Changing a minibinder against the pollen allergen Cro s 1

The target is pollen allergen Cro s 1, from Crocus sativus.

Target sequence: ENHFKVQGMVYCDTCRIQFMTRVSTIMEGATVKLECRNITAGTQTFKAEAVTDKVGQYSIPVHGDFQDDICEIELVKSPNSECSEVSHDVYAKQSAKVSLTSNNGEASDIRSANALGFMRKEPLKECPEVLKELDLYDVKAN

Starting binder: MTKEEKIKQLVKEGRFQIGDYPEKDQKLYFKYVRQAAKENAEEIRKLKIGSKEFIDFINKLKIKGEYLLLLEKEKQQ

Modelled complex:
Amino acid sequence: ENHFKVQGMVYCDTCRIQFMTRVSTIMEGATVKLECRNITAGTQTFKAEAVTDKVGQYSIPVHGDFQDDICEIELVKSPNSECSEVSHDVYAKQSAKVSLTSNNGEASDIRSANALGFMRKEPLKECPEVLKELDLYDVKAN
Amino acid sequence: MTKEEKIKQLVKEGRFQIGDYPEKDQKLYFKYVRQAAKENAEEIRKLKIGSKEFIDFINKLKIKGEYLLLLEKEKQQ
């Protein structure tokens, strides 16, 4: 019987760009949901919630093999009203997929998911400078 | 179906997860995202940081980065 631990982080997306920057902060107490659905039938085959710890990490134990499923983690609830916005747009949907099968060549039982971030209501005033450092803002066209 | 069409379908279906890749691939992905931002700097400059339009644009750049990484990895097979 397969035993996985799905792990990931939740952060506050202080610049509303949907990835971490030097001004992002980790989020203790954020609720996430792991859900698996069969690729062909579309039926839910697994569901669990978890809450992030003091370093912004969650861990979800999973038993079974989900080779024929799409499994993803989604944001559910923020502990901080100033940083609680989630996008549901098709191209900006905030979810992280994980592969939960032993048939993918990965020896570890740990399955790491991309970090997910609740968006702050307003970007920090530092964000133009942060984005400039990342070459994502205020760059002249060539 | 061409290699490019297959890759676009994989990205559209949301099956790309940069966290599944080695660190060198993650660095390359972000290099592609930054290059795409540079190519579109005039459009980005017109958008208010944090607006819906800005977020949508940033995500289009991320999608382009996913596509380019997957193309590069196909070349190496």
């Amino acid at each position: 019987e397969n035993h996985f631990k799905v792990q990931g982080m939740v952060y506050c997306d202080t610049c509303r760009i949907q990835f971490m920057t030097r001004v992002s902060t980790i989020m203790e107490g954020a609720t996430v949901k792991l859900e698996c659905r069969n690729i062909t039938a579309g039926t839910q085959t697994f569901k669990a919630e978890a809450v992030t710890d003091k370093v912004g990490q969650y861990s979800i134990p999973v038993h079974g093999d989900f080779q024929d499923d799409i499994c993803e983690i989604e944001l559910v609830k923020s502990p901080n009203s100033e940083c609680s916005e989630v996008s549901h747009d098709v191209y900006a949907k905030q979810s992280a997929k994980v592969s939960l099968t032993s048939n993918n060549g990965e020896a570890s039982d740990i399955r790491s998911a991309n970090a997910l971030g609740f968006m702050r209501k307003e970007p920090l005033k530092e964000c133009p400078e942060v984005l400039k450092e990342l070459d994502l803002y205020d760059v002249k066209a060539n | 179906m061409t290699k490019e069409e297959k890759i676009k379908q994989l990205v559209k279906e949301g099956r790309f997860q940069i966290g599944d890749y080695p660190e060198k691939d993650q660095k390359l992905y972000f290099k592609y995202v930054r290059q795409a931002a540079k190519e579109n700097a005039e459009e980005i400059r017109k958008l208010k940081i944090g607006s819906k339009e800005f977020i949508d644009f940033i995500n289009k750049l991320k999608i382009k980065g996913e596509y380019l990484l997957l193309l590069e990895k196909e070349k190496q097979q």

Every structure and binding outcome described here comes from computational prediction, and none has been measured.

1. What is the expected effect of alanine in place of the binder's Gly19? Prediction: essentially no effect on binding. This loop position keeps its backbone hydrogen bond to target Asn114, and the new methyl group meets target Ser112 and Ala113. Gains and losses elsewhere may cancel out. The starting design remains the current lead.

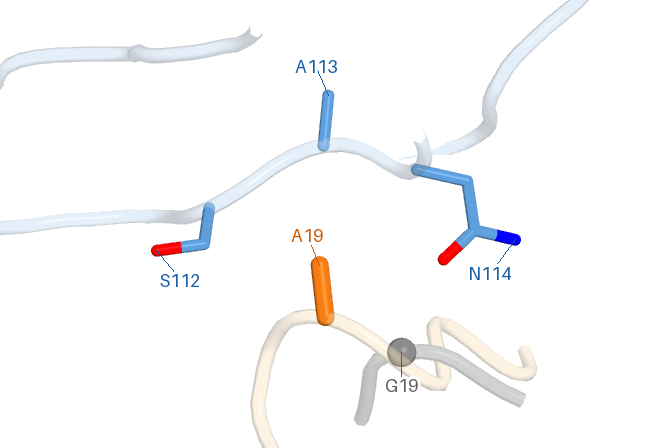
Alanine (orange) in place of binder Gly19 (gray), with target Ser112, Ala113 and Asn114 in blue. In every panel, a dashed line is a polar contact in that particular model; the text counts only contacts that most of the models share.

2. Does the binder keep, gain or lose binding with alanine in place of Gly19 and glutamate in place of Tyr67? Prediction: a slight gain. Ala19 rests against target Ser112 and Asn114, and binder Arg45 gains a salt bridge to target Asp138. Position 67, in helix 3, has no lasting target contact before or after, so its contacts don't explain why the pair beats alanine alone. Both changes carry forward.

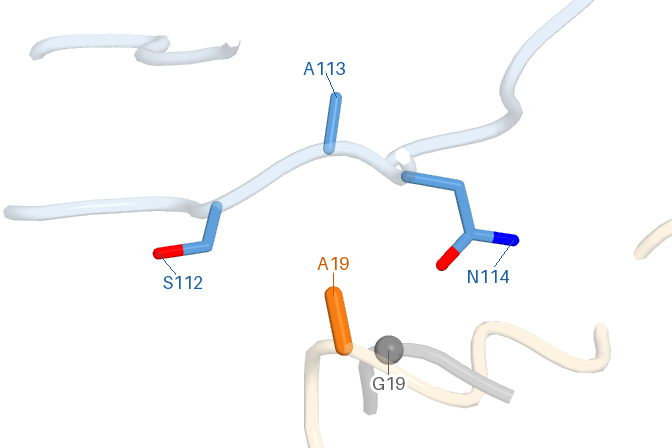
Alanine in place of binder Gly19, beside target Ser112, Ala113 and Asn114.

3. Is binding better with lysine in place of Arg45, in the binder's helix 2? Prediction: no, about the same. Lysine keeps the positive charge but lets go of target Asp138, suggesting that the salt bridge is dispensable. The current lead stands.

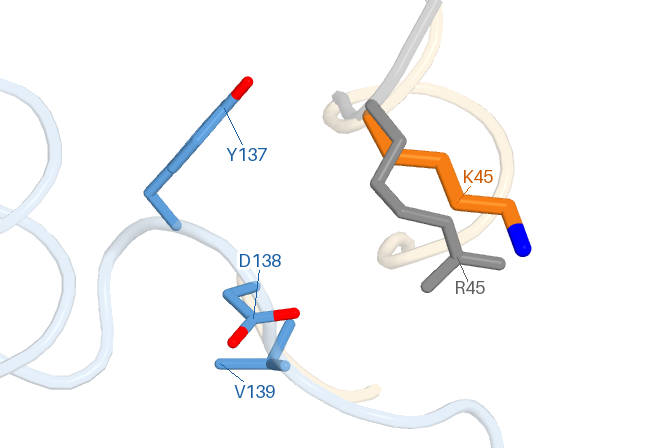
Lysine in place of binder Arg45, with target Tyr137, Asp138 and Val139.

4. Do glutamine in place of binder Asp20 and phenylalanine in place of Leu69 favor or disfavor binding? Prediction: they favor it. In the loop, Asp20 only grazes target Ser112, whereas Gln20 lies against target Arg111 and Ser112 and hydrogen bonds to the latter's backbone. Position 69, in helix 3, makes no consistent contact either way. Glutamine's longer reach and ability to donate hydrogen bonds may help, though neither change is tested alone. Both join the current lead.

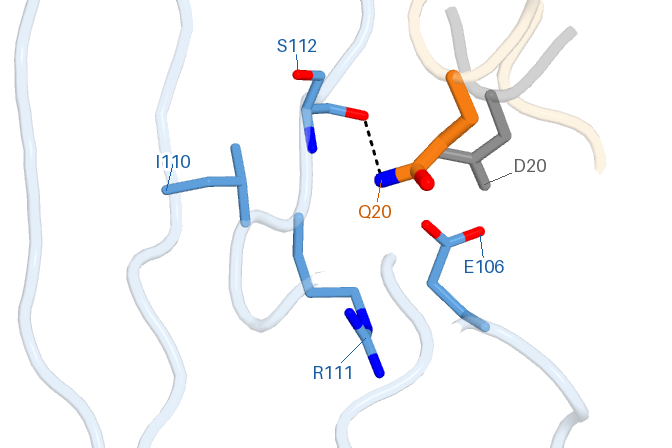
Glutamine in place of binder Asp20, with target Ile110, Arg111 and Ser112.

5. What's the verdict on valine in place of binder Ile44? Prediction: neutral, with binding about unchanged. In helix 2, isoleucine brushes target Leu136 and Tyr137, while the smaller valine settles against Tyr137. Either branched hydrophobic side chain seems adequate, and the current lead keeps isoleucine.

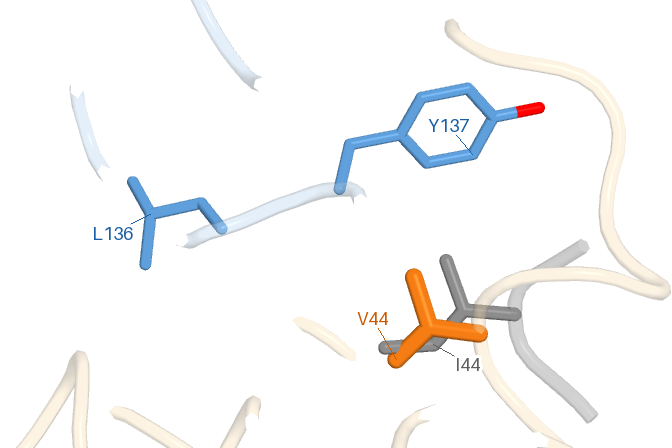
Valine in place of binder Ile44, with target Leu136 and Tyr137.

6. What should we expect from tyrosine in place of binder Ala19 and tryptophan in place of Phe30? Prediction: weaker binding. Tyr19 keeps the backbone bond to target Asn114 but shifts its contacts from target Ser112 toward Ala115. In helix 2, Trp30 holds on to target Phe19 and loses Leu134. Either larger side chain could be an awkward fit, and neither is kept.

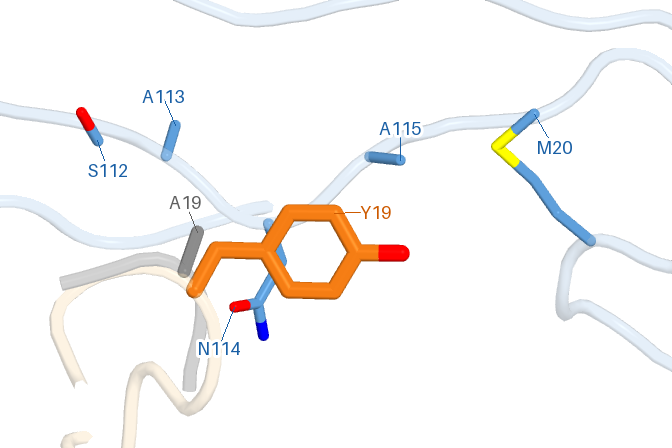
Tyrosine in place of binder Ala19, with target Met20 and Ser112 through Ala115.

7. Is binding kept, gained or lost with proline in place of binder Ile49? Prediction: a slight loss. From its loop, isoleucine reaches a hydrophobic patch of target Pro123, Pro128, Leu131 and Tyr137. Proline retains only Leu131 and Tyr137, probably because its compact ring covers less of the patch. Ile49 stays.

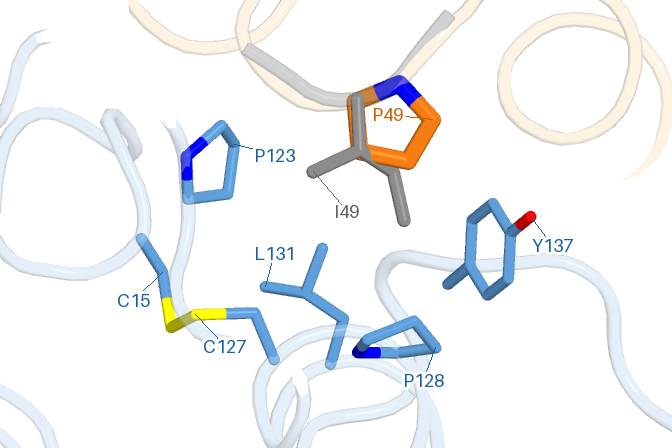
Proline in place of binder Ile49, with target Pro123, Pro128, Leu131 and Tyr137.

8. Does binding improve with aspartate in place of binder Gly50 and serine in place of Lys62? Prediction: no, it is far worse. In the current lead, the loop backbone at Gly50 hydrogen bonds to target Arg16, while Lys62, in helix 3, bonds to the backbone of target Gln18 and leans on Phe19. The variant cannot be placed reliably on the target, so its contacts are unknown. The loop may need glycine's flexibility, or serine may be too short. Both changes are dropped.

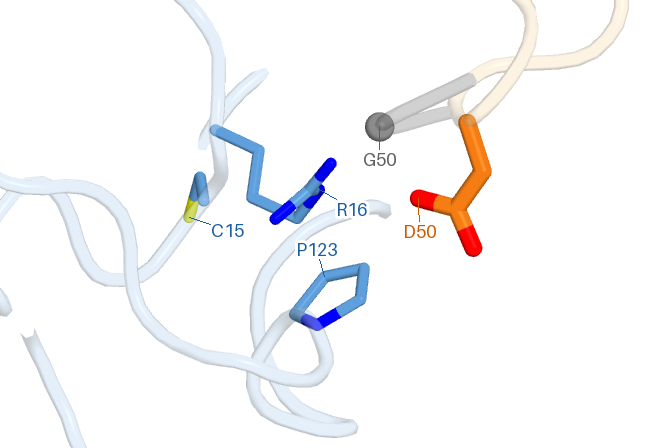
Aspartate in place of binder Gly50, with target Cys15, Arg16 and Pro123.

9. On the current lead, which now carries Gln20 and Phe69, does lysine in place of Arg45 help or hinder binding? Prediction: it helps slightly. Both side chains touch target Asp138, and the backbone of binder Leu47 gains a hydrogen bond to target Tyr137. Unlike in step 3, arginine has no salt bridge to give up, which may explain the different result. Lys45 carries forward.

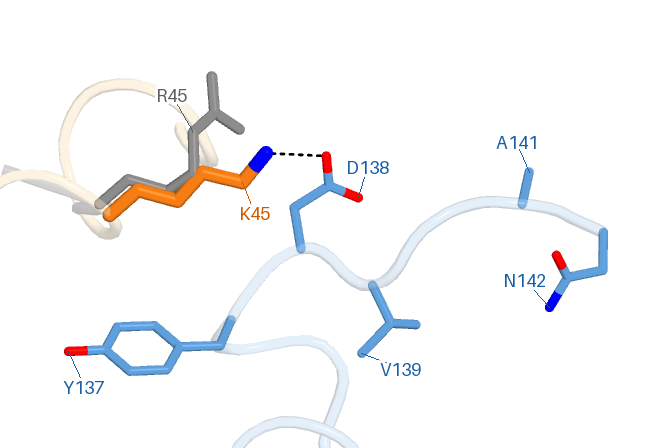
Lysine in place of binder Arg45, with target Tyr137, Asp138, Val139, Ala141 and Asn142.

10. How does tyrosine in place of binder Ile44 fare? Prediction: neutral for binding. Contact moves from target Tyr137 to Leu134, and binder Leu47 loses its backbone bond while new contacts form near the target's C-terminus. Together with step 5, this suggests a tolerant position. The current lead is unchanged.

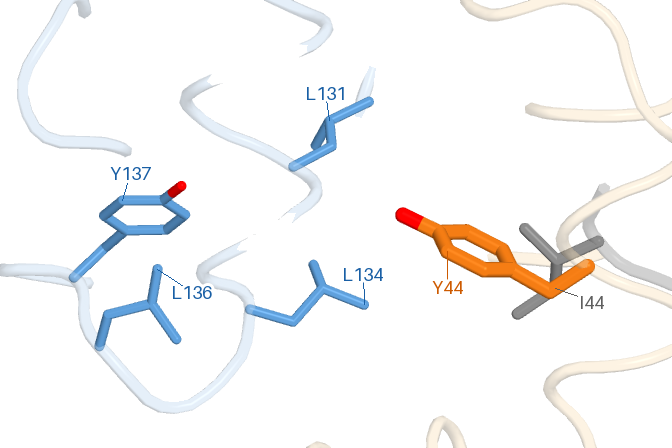
Tyrosine in place of binder Ile44, with target Leu131, Leu134, Leu136 and Tyr137.

11. What is the likely effect of aspartate in place of both Val11 and Gln17 in the binder? Prediction: much weaker binding. Position 11, in helix 1, has no stable contact in either form. In the loop, Gln17 hydrogen bonds to target Lys97 and Asn114, whereas Asp17 merely touches Asn114. The binder shifts, and its Ile18 and Ala19 lose their backbone bonds to that residue. Aspartate's short side chain cannot donate those hydrogen bonds as glutamine does, a plausible cause, though the changes aren't separated. Neither is kept.

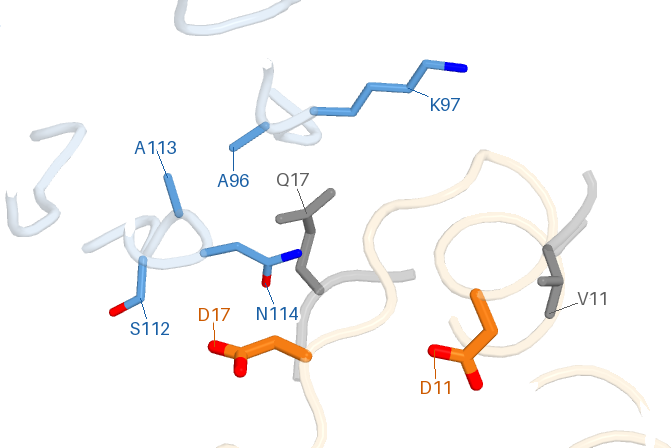
Aspartate in place of binder Gln17 and Val11, with target Ala96, Lys97 and Asn114.

12. Would asparagine in place of binder Ala19 keep, gain or lose binding? Prediction: a large loss. Asn19 retains the backbone bond to target Asn114 and adds a bond to the backbone of Ala113, but gives up alanine's packing against target Ser112 and Ala113. Binder Gln20 also loses its bond to target Ile110. A larger, polar side chain seems to disturb the loop's fit despite the new hydrogen bond. Ala19 stays.

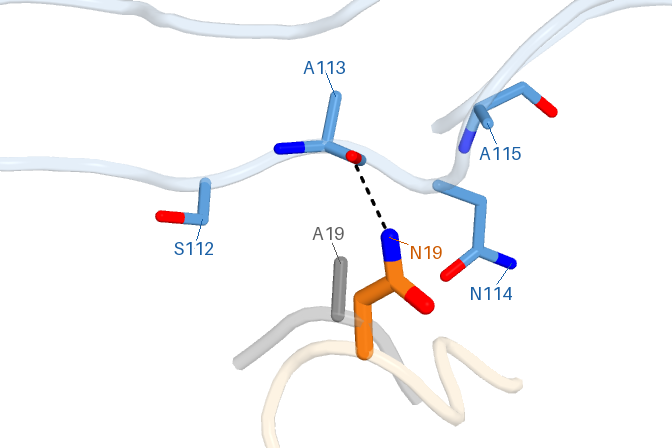
Asparagine in place of binder Ala19, with target Ser112 through Ala115.

13. Is binding better with asparagine in place of binder Gln20 and isoleucine in place of Phe54? Prediction: no, it's worse. Asn20 still bonds to the backbone of target Ser112 but no longer to Ile110. In helix 3, Ile54 keeps target Tyr137 and loses Leu131. Shorter reach at either position could be responsible, and the current lead stands.

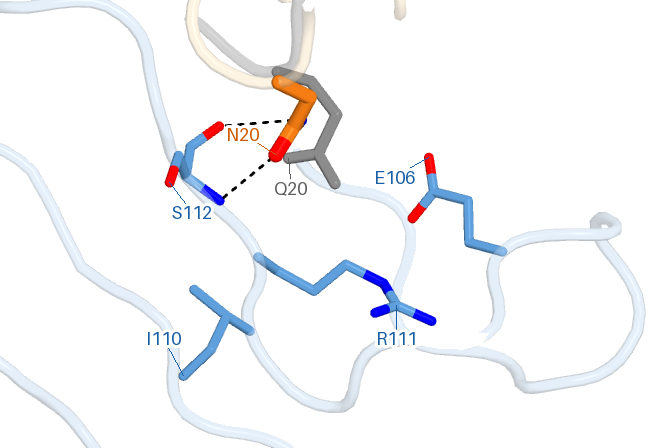
Asparagine in place of binder Gln20, with target Ile110, Arg111 and Ser112.

14. Do methionine in place of binder Ala19 and valine in place of Lys60 favor or disfavor binding? Prediction: they disfavor it. Met19 preserves alanine's contacts and also presses on target Asn114, but binder Gln17 loses a hydrogen bond there. In helix 3, Val60 gives up lysine's contact with target Tyr91. Loop crowding, lost packing or both may be the cause. Neither change carries forward.

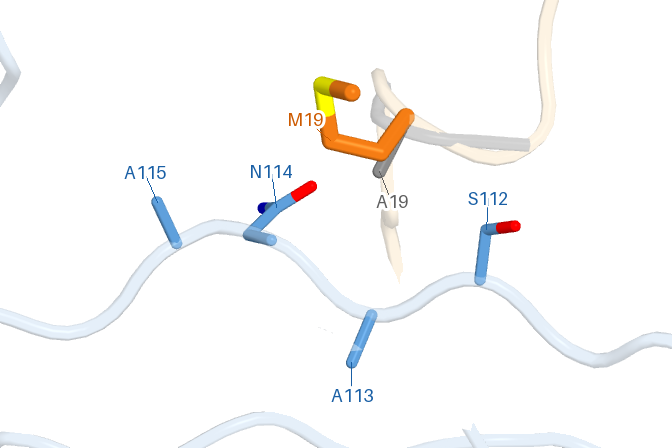
Methionine in place of binder Ala19, with target Ser112 through Ala115.

15. What's the verdict on tryptophan in place of binder Arg15 and glutamine in place of Phe16? Prediction: unfavorable, with weaker binding. Trp15, like arginine, only skims target Lys97, while Gln16 gains a backbone bond to target Asn114. Next along the loop, binder Gln17 trades its bonds to the backbone of target Lys97 and Asn114 for one to Ser99, a rearrangement that may cost more than it returns. The pair is dropped.

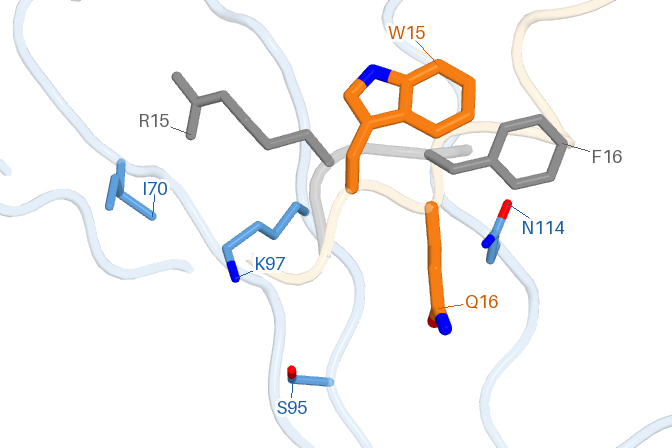
Tryptophan in place of binder Arg15 and glutamine in place of Phe16, with target Ser95, Lys97 and Asn114.

16. What effect is expected from tyrosine in place of binder Ile55? Prediction: about the same binding. In helix 3, isoleucine touches target Arg16, Gln18 and Met119. Tyrosine exchanges Arg16 for target Ser87 and Ala92, hydrogen bonding to the latter's backbone. Binder Gln20 and Leu47 lose hydrogen bonds, possibly offsetting that gain. Ile55 stays.

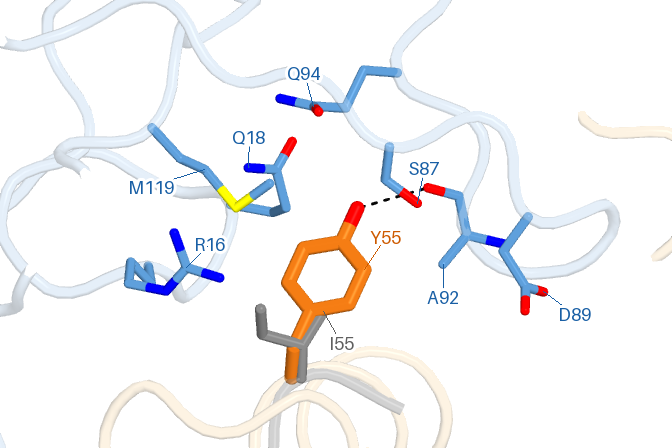
Tyrosine in place of binder Ile55, with target Arg16, Gln18, Ser87, Ala92 and Met119.

The best design overall comes from step 9 and carries Ala19, Gln20, Lys45, Glu67 and Phe69. It is predicted to bind far better than the start, although its interface is modelled with only moderate confidence.

Final binder: MTKEEKIKQLVKEGRFQIAQYPEKDQKLYFKYVRQAAKENAEEIKKLKIGSKEFIDFINKLKIKGEELFLLEKEKQQ

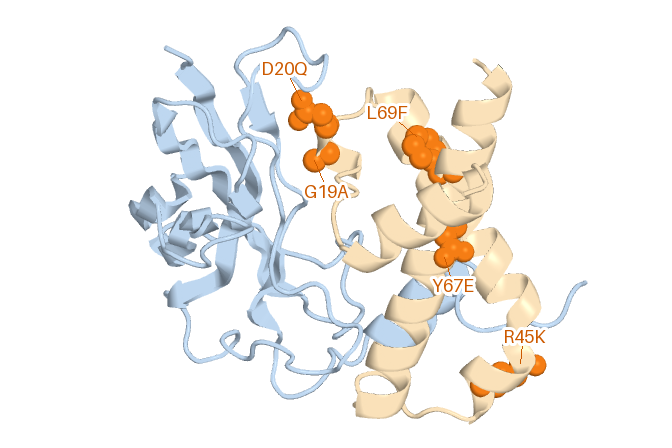
The final complex, with the target pale blue, the binder pale orange and side chains that differ from the start as orange spheres.

So what does Cro s 1 want from a binder? The predictions favor a loop that hydrogen bonds to target Lys97, Ile110, Ser112 and Asn114, with long, neutral amides at binder positions 17 and 20 and a small residue at 19. They also favor sizeable hydrophobic side chains, as at binder Ile49 and Phe54, over target Leu131 and Tyr137. The best design keeps Gly50 and the long Lys62 bonded to target Arg16 and Gln18, with helix 3 lying against target Tyr91. Binder positions 44 and 55 accept aliphatic or aromatic residues, and lysine has at most a slight edge at 45.

The predictions argue against asparagine at binder position 19 and, mildly, proline at 49. Less certainly, because the evidence comes from paired changes, they discourage other large residues at 19, shorter side chains at 17, 20, 54, 60 and 62, and replacing Arg15, Phe16, Phe30 or Gly50.